# Editing a minibinder against a Thermosporothrix acetyltransferase

The target is ribosomal-protein-alanine N-acetyltransferase from Thermosporothrix.

Target sequence: MMIAETERLRVRYLRDDDFQEMHALCSDPLAMRFMGDGSTLTAEQVTTWIEKSQWNYQDHRFGCFAVETRAERQFVGFCGLVYPHEHQNHVEIIYAFSQPHWGKGYATEAARAVLDYGFTRCNLPRIVATIVPANTASRRIAEKLGMRFVGIVQDAGEDVAFYELLNPQQH

Starting binder sequence: MREREEDAREILRQLNDLFWRLFRNKRADGAGRLERILRMIYRMIMRGGVKSPEQAEELRREIREVREEMDAMRERR

Computed backbone of the complex, before any changes:
């Protein structure tokens, strides 16, 4: 199911046949170095992530989404809304892109579409990003998206740069 | 029937939380074993749902034990 289409990109639900492209991306240490704890994912972890995303779409209409080019339908990465804490309604935006597709503005373009989806279709009150402080590229993307820097906070014993964006339709 | 679906949904959301905590700490000793336990519970629910209030309480207990072990792992460093 497609959730958004941009000038160059399509954002859609993950499918089982995305496994090879997802695994290739999630096995790349450079692409994953700022994601989670910075380690890569196994094949089983990728399979589980696809399955959980499909459950999340049924439960609340968001999860991790595949991003592909509009013209060629070429997989370029993922961008998603993830739910780390049941009681906080603390939805985070996450993304990672395959190395050949870096430097093209795809992360900003996809993330803008995913934020809009989260606010307009899912009625989320706010979306946050927790970014490793040294990840200047992602911090710049958060700024381009209009997210407000809240501060440096502790998360699982590590410093993270905390950004938020409030739903403009609810404020 | 709706109560069993609500039990399953609530438990799956707790599993999502724990998967995200493990995702941020995959290199910790014992993390792989805890992840396999969570995947086993997840797949059991996805195949057959939650079949009784008693099963729901047992699954919540197992999840609580995993959470406690994850907290202990973090304290160990």
């Amino acid at each position: 199911m497609m959730i958004a289409e941009t000038e160059r990109l399509r954002v859609r639900y993950l499918r089982d046949d995305d496994f090879q492209e997802m695994h290739a991306l999630c096995s790349d240490p450079l692409a994953m170095r700022f994601m989670g704890d910075g380690s890569t994912l196994t094949a089983e972890q990728v399979t589980t992530w696809i399955e959980k995303s499909q459950w999340n779409y049924q439960d609340h209409r968001f999860g991790c989404f595949a991003v592909e080019t509009r013209a060629e339908r070429q997989f370029v990465g993922f961008c998603g809304l993830v739910y780390p804490h049941e009681h906080q309604n603390h939805v985070e935006i996450i993304y990672a892109f395959s190395q050949p597709h870096w430097g093209k503005g795809y992360a900003t373009e996809a993330a803008r579409a995913v934020l809009d989806y989260g606010f307009t279709r899912c009625n989320l009150p706010r979306i946050v990003a927790t970014i490793v402080p040294a990840n200047t590229a992602s911090r710049r993307i958060a700024e381009k998206l209009g997210m407000r820097f809240v501060g440096i906070v502790q998360d699982a014993g590590e410093d993270v740069a905390f950004y938020e964006l409030l739903n403009p339709q609810q404020h | 029937m709706r109560e069993r679906e609500e039990d399953a949904r609530e438990i799956l959301r707790q599993l999502n939380d724990l998967f995200w905590r493990l995702f941020r700490n995959k290199r910790a000793d014992g993390a792989g074993r805890l992840e396999r336990i969570l995947r086993m519970i997840y797949r059991m629910i996805m195949r057959g749902g939650v079949k009784s209030p008693e099963q729901a309480e047992e699954l919540r207990r197992e999840i609580r034990e995993v959470r406690e072990e994850m907290d202990a792992m973090r304290e160990r460093r």

Every structure and binding outcome here is a computed prediction, and none has been measured in an experiment.

Trial 1. Is the R13K, R27F, E35D variant worse at binding than the starting binder, our first parent sequence? Result: Yes, it is predicted to be worse. In the parent, R13 forms a salt bridge with target D59, while R27 and E35 hydrogen-bond to target D37 and Q45, respectively. The variant cannot be placed reliably, so it is unclear which edit does the damage.

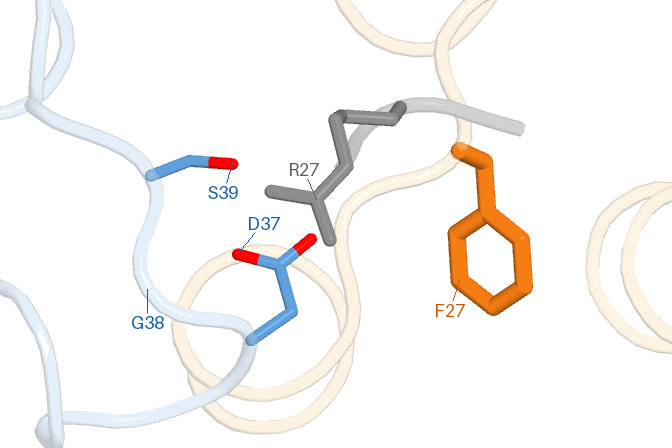
R27F near target D37, G38 and S39, with the old side chain in gray, the new one in orange and target residues in blue. Dashes in these pictures mark polar contacts in a single prediction; the text counts only contacts that most of the models share.

Trial 2. Suppose we swap in N16I and D17A. Is that an upgrade? Result: No, a predicted downgrade. On the binder's first helix, N16 hydrogen-bonds to target N56 and D17 to target H85. Neither new side chain can hydrogen-bond, which may be why no convincing complex emerges.

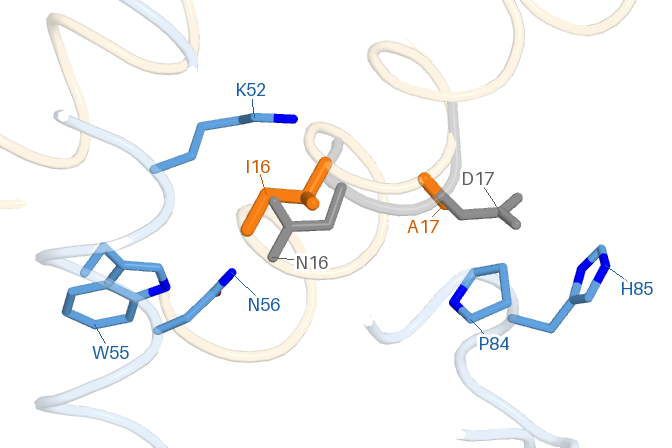
N16I and D17A laid onto the parent's pose, near target K52, N56 and H85.

Trial 3. What is the net effect of Q14E, K26N and R39P? Result: A net loss in predicted binding. The parent's Q14 only grazes the target, but K26 grips the target loop at D37, S39 and L41, and R39 pairs with target E44. Proline may distort the binder's second helix, though the variant's position is too uncertain to tell.

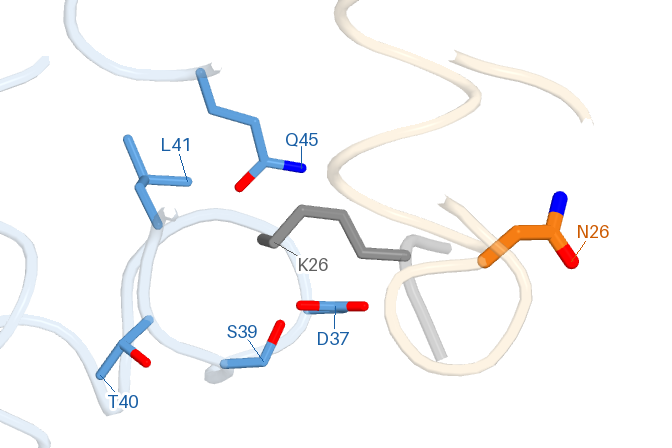
K26N laid onto the parent's pose, near target D37, S39 and L41.

Trial 4. Do D17E, R27Q and E35R tend to improve or spoil binding? Result: They are predicted to spoil it. The original residues hydrogen-bond to target H85, D37 and Q45, respectively. The replacements are polar too, but differ in reach or charge, and the variant finds no dependable fit.

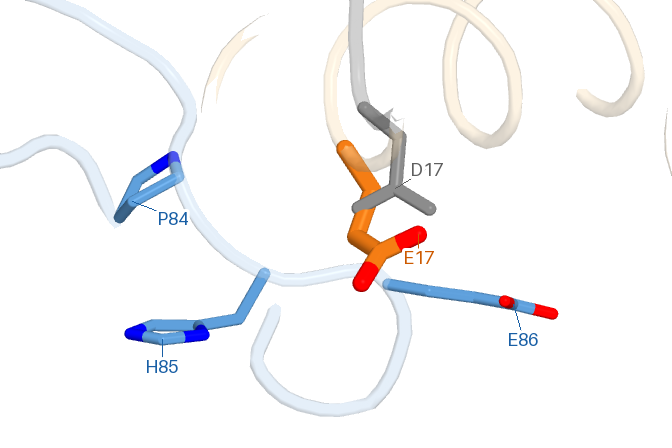
D17E beside target P84, H85 and E86.

Trial 5. Is the R13Y, F23Y variant worse than the parent sequence? Result: Yes, its modelled binding is worse. Binder position 13 loses the charge that pairs with target D59, and position 23 gains a hydroxyl on a ring that rests against target M35, G36 and L41. Either could hurt, and there is no trustworthy pose to decide between them.

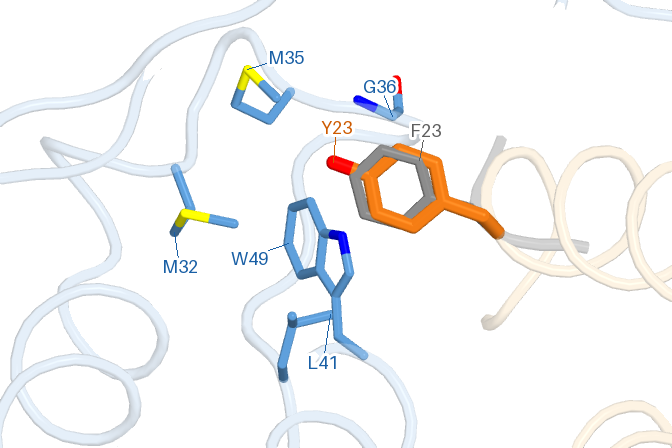
F23Y among target M32, M35, G36, L41 and W49.

Trial 6. Would swapping in E10F and Y42H be an upgrade? Result: No, a computed downgrade. Binder E10 has no lasting contact, whereas Y42 lies against target E51 and K52 and hydrogen-bonds to their backbone. The smaller histidine may fall short of them, but the variant's placement is unresolved.

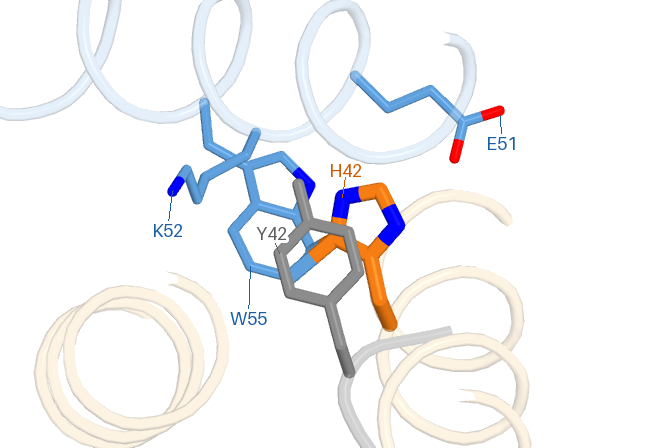
Y42H beside target E51, K52 and W55.

Trial 7. What do R24L and R74Y do to binding overall? Result: They bring a predicted net loss. In the parent, R24 forms a salt bridge with target D155 and R74 leans on target A156. Both edits remove positive charge, but without a reliable model of the complex the cause stays open.

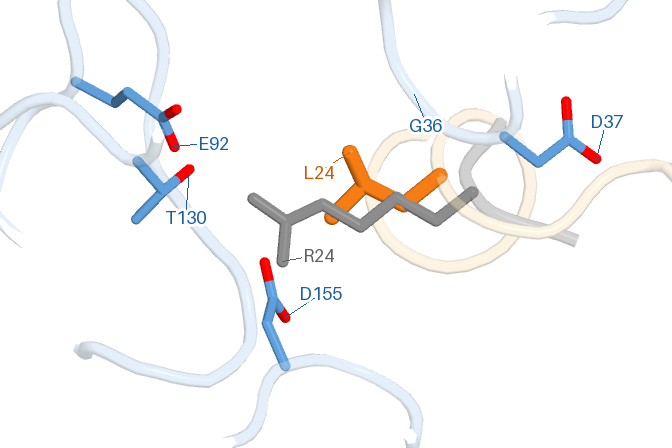
R24L near target D37, E92 and D155.

Trial 8. Do D17A and R39I improve binding or spoil it? Result: They improve predicted binding greatly, and both enter the parent sequence. Binder position 17 gives up its hydrogen bond to target H85, and position 39 its salt bridge to target E44. The new side chains only brush the target, while binder R43 gains a hydrogen bond to target T48. Nonpolar residues may be cheaper to bury here, although the contacts hardly explain so large a gain. D17A also appears in trial 2, so its companion edit matters.

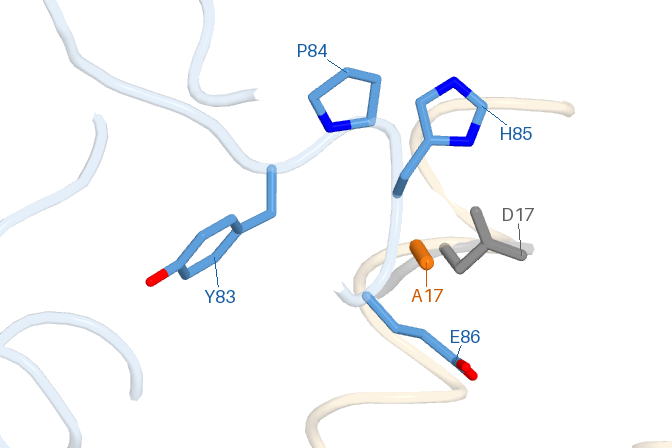
D17A beside target Y83, P84, H85 and E86.

Trial 9. Is the K26Q, R47K, E75R variant worse than this new parent? Result: No, it is predicted to be better, and all three edits are kept. In the binder's loop, Q26 retains the backbone hydrogen bond to target D37. It loses lysine's salt bridge to D37 and hydrogen bond to S39, but gains a hydrogen bond to target Q45. Binder positions 47 and 75 make no steady contact, so K26Q is the likeliest contributor, though it is not tested alone.

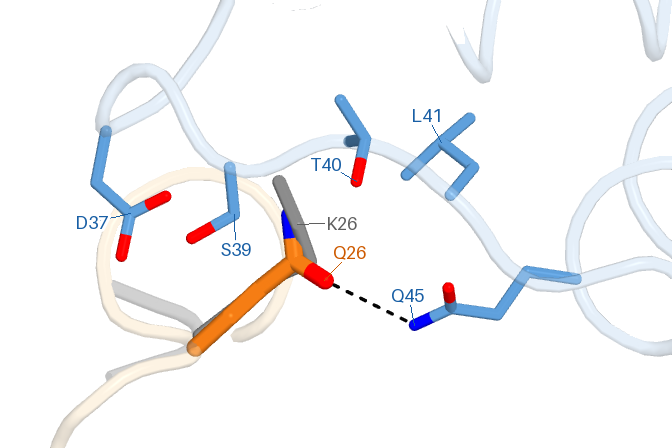
K26Q near target D37, S39 and Q45.

Trial 10. Suppose F19Y, E35W and R43Y go in. Is that an upgrade? Result: No, an expected downgrade. Binder Y19 loses the packing on target T48, W35 loses the hydrogen bond to target Q45, and Y43 trades salt bridges with target E44 and E51 for uncharged contacts. Binder W20 and F23 shed contacts too, suggesting that the disturbance spreads across the interface.

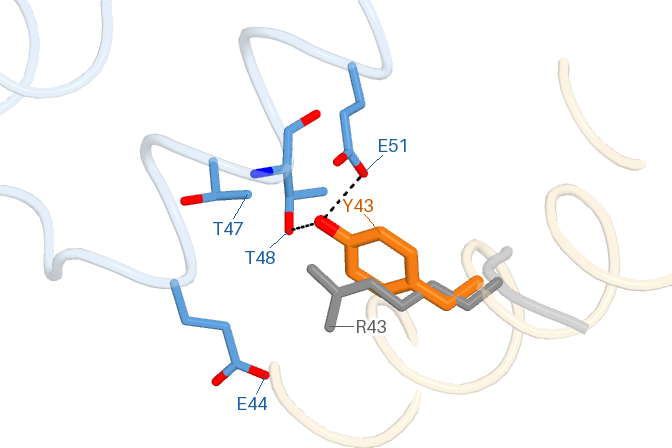
R43Y beside target E44, T47, T48 and E51.

Trial 11. What is the net effect of R27K and M46L? Result: A net gain in predicted binding, and both are carried forward. Binder K27 keeps the hydrogen bonds to target D37 and now packs against it, while L46 takes over methionine's place on target W55. Elsewhere, binder N16 switches its hydrogen bond from target Y83 to N56, R24 loses its salt bridge to target D155, and Y42 its hydrogen bond to target E51. These conservative edits may simply fit more snugly.

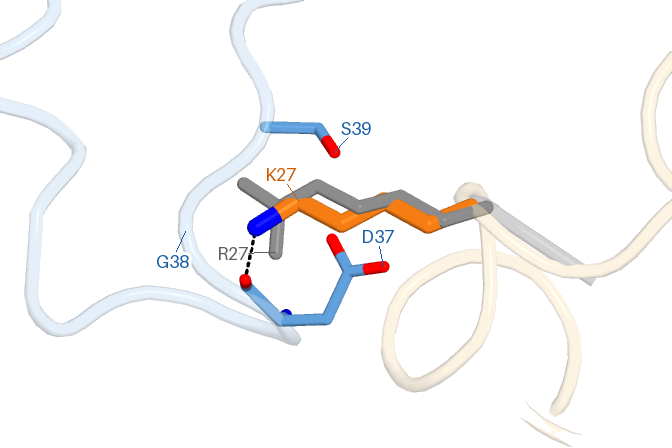
R27K beside target D37, G38 and S39.

Trial 12. Do F19V and K27A tend to help or harm binding? Result: They are predicted to harm it severely. The parent's F19 lies across target T48 and K52, and K27 lies against target D37. Shrinking both side chains probably removes useful packing, and the variant has no credible pose.

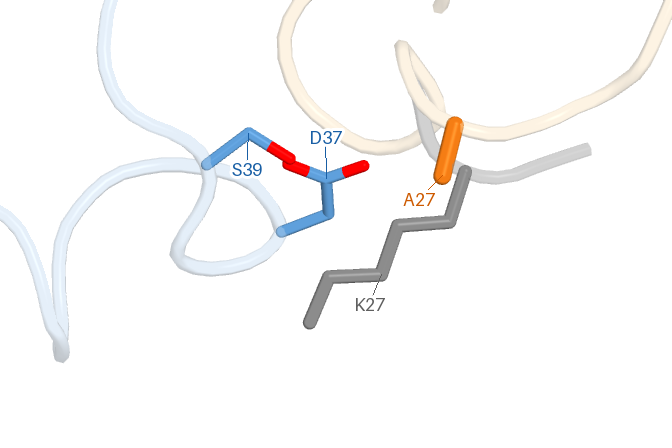
K27A near target D37 and S39.

Trial 13. Is the I11L, W20Y, P53A variant worse than the parent sequence? Result: Yes, it is computed to be worse. Binder positions 11 and 53 have no regular target partners, but W20 nestles against target W49, V82, P84 and I94. Tyrosine gains a hydrogen bond to target E92 and loses W49 and I94, suggesting that this hydrophobic patch prefers the larger ring.

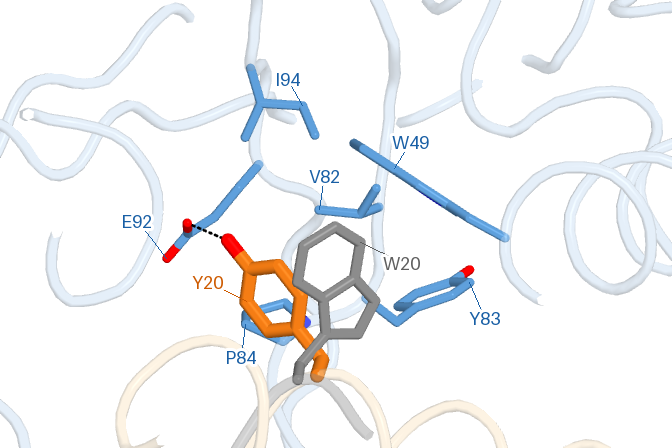
W20Y among target W49, V82, P84, E92 and I94.

Trial 14. Would W20Y together with N25H be an upgrade? Result: No, a large predicted downgrade. Binder Y20 again hydrogen-bonds to target E92, but of tryptophan's packing partners it keeps only P84. Binder H25 merely skims target D37 and A156. Thinner packing or a disturbed binder loop could account for the steeper drop.

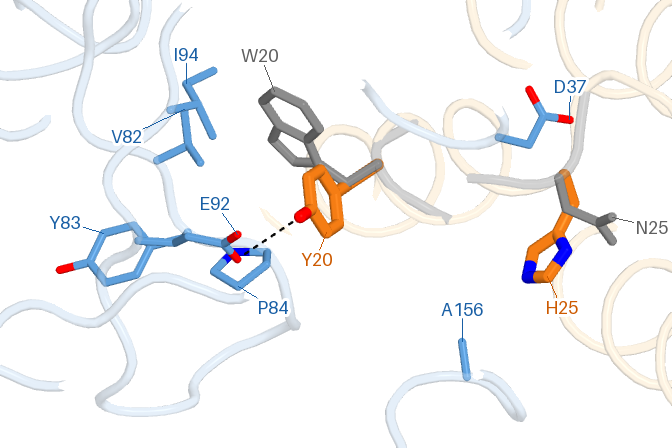
W20Y and N25H near target D37, P84, E92 and A156.

Trial 15. What is the overall effect of F19L and W20Y? Result: A net loss in modelled binding. Binder L19 keeps target K52 but loses T48, and Y20 loses target W49 and I94. Binder F23 also gives up its packing on target M32 and its backbone hydrogen bond to target D37, so the smaller side chains may seat the first helix less well.

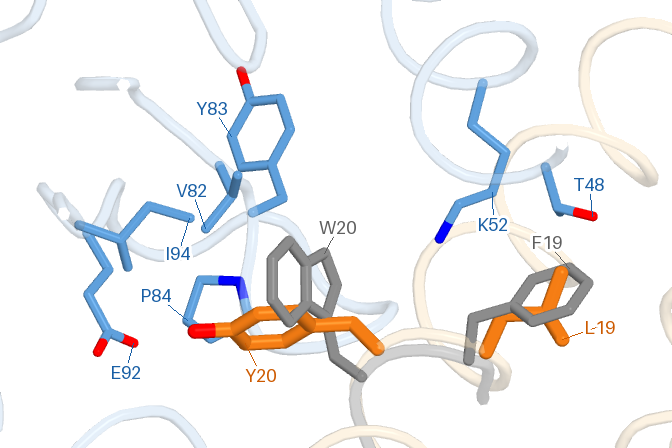
F19L and W20Y near target T48, K52, V82 and P84.

Trial 16. Do R9F, R13K and R77Q improve binding or spoil it? Result: They spoil predicted binding badly. Binder positions 9 and 13 both lose their salt bridges to target D59 and their packing on target W55, even though K13 stays positive. At the binder's tail, Q77 loses the salt bridge to target E158. Binder R24 gains bonds to target E92, T130 and D155, which apparently cannot compensate.

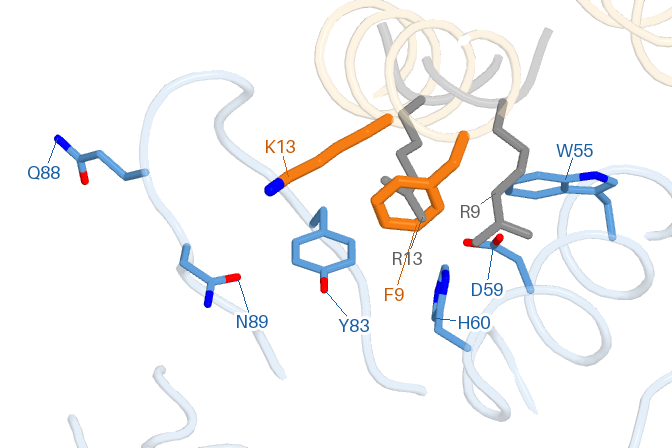
R9F and R13K near target W55, D59, Y83 and Q88.

Trial 17. Is the W20Y, E69R variant worse than the parent sequence? Result: Yes, it is predicted to be worse. Binder position 69 has no stable contact before or after. Binder Y20 hydrogen-bonds to target E92 but loses target W49, V82 and I94, again pointing to lost hydrophobic packing.

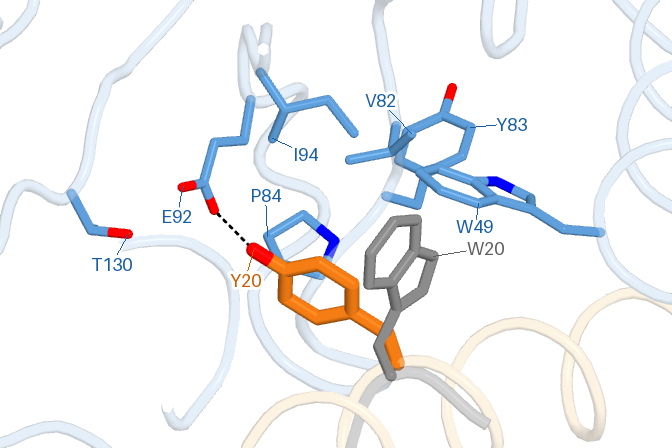
W20Y among target W49, V82, P84, E92 and I94.

The best design is the one from trial 11, carrying D17A, K26Q, R27K, R39I, M46L, R47K and E75R. It has a confidently modelled interface and is predicted to bind far better than the start.

Final binder sequence: MREREEDAREILRQLNALFWRLFRNQKADGAGRLERILIMIYRMILKGGVKSPEQAEELRREIREVREEMDAMRRRR

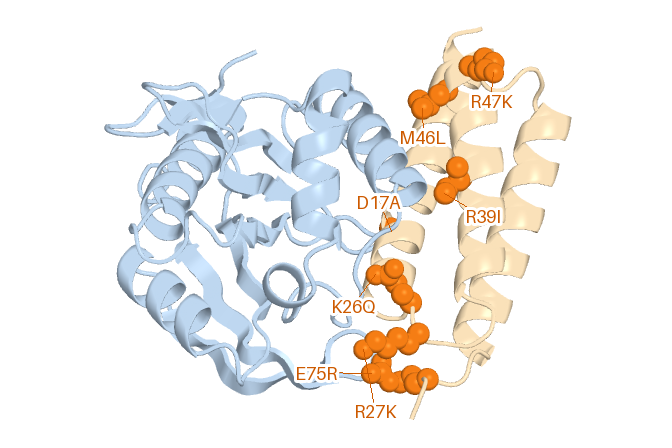
The whole final complex, with the target in pale blue, the binder in pale orange and side chains that differ from the start as orange spheres.

The predictions favor an aromatic core on the binder's first helix: F19 against target T48 and K52, W20 on the hydrophobic patch around target V82 and I94, and F23 against target M32, M35 and L41. On the same helix, arginines at 9 and 13 combine packing on target W55 with salt bridges to target D59, and N16 hydrogen-bonds to target N56.

Around that core, the favored binder has nonpolar A17, I39 and L46, with polar Q26 and K27 holding the target's D37 loop, although each arrives alongside other edits. Binder E35 hydrogen-bonds to target Q45, Y42 rests on target K52, and R43 and R77 pair with target glutamates.

The predictions argue against shrinking the core aromatics or replacing the arginines that face target D59. Every variant containing W20Y fares worse, even with a new hydrogen bond, and the salt bridge from binder R24 to target D155 returns in trials 13 to 17 without rescuing any of them. On this surface, an added polar contact appears to be poor compensation for lost packing.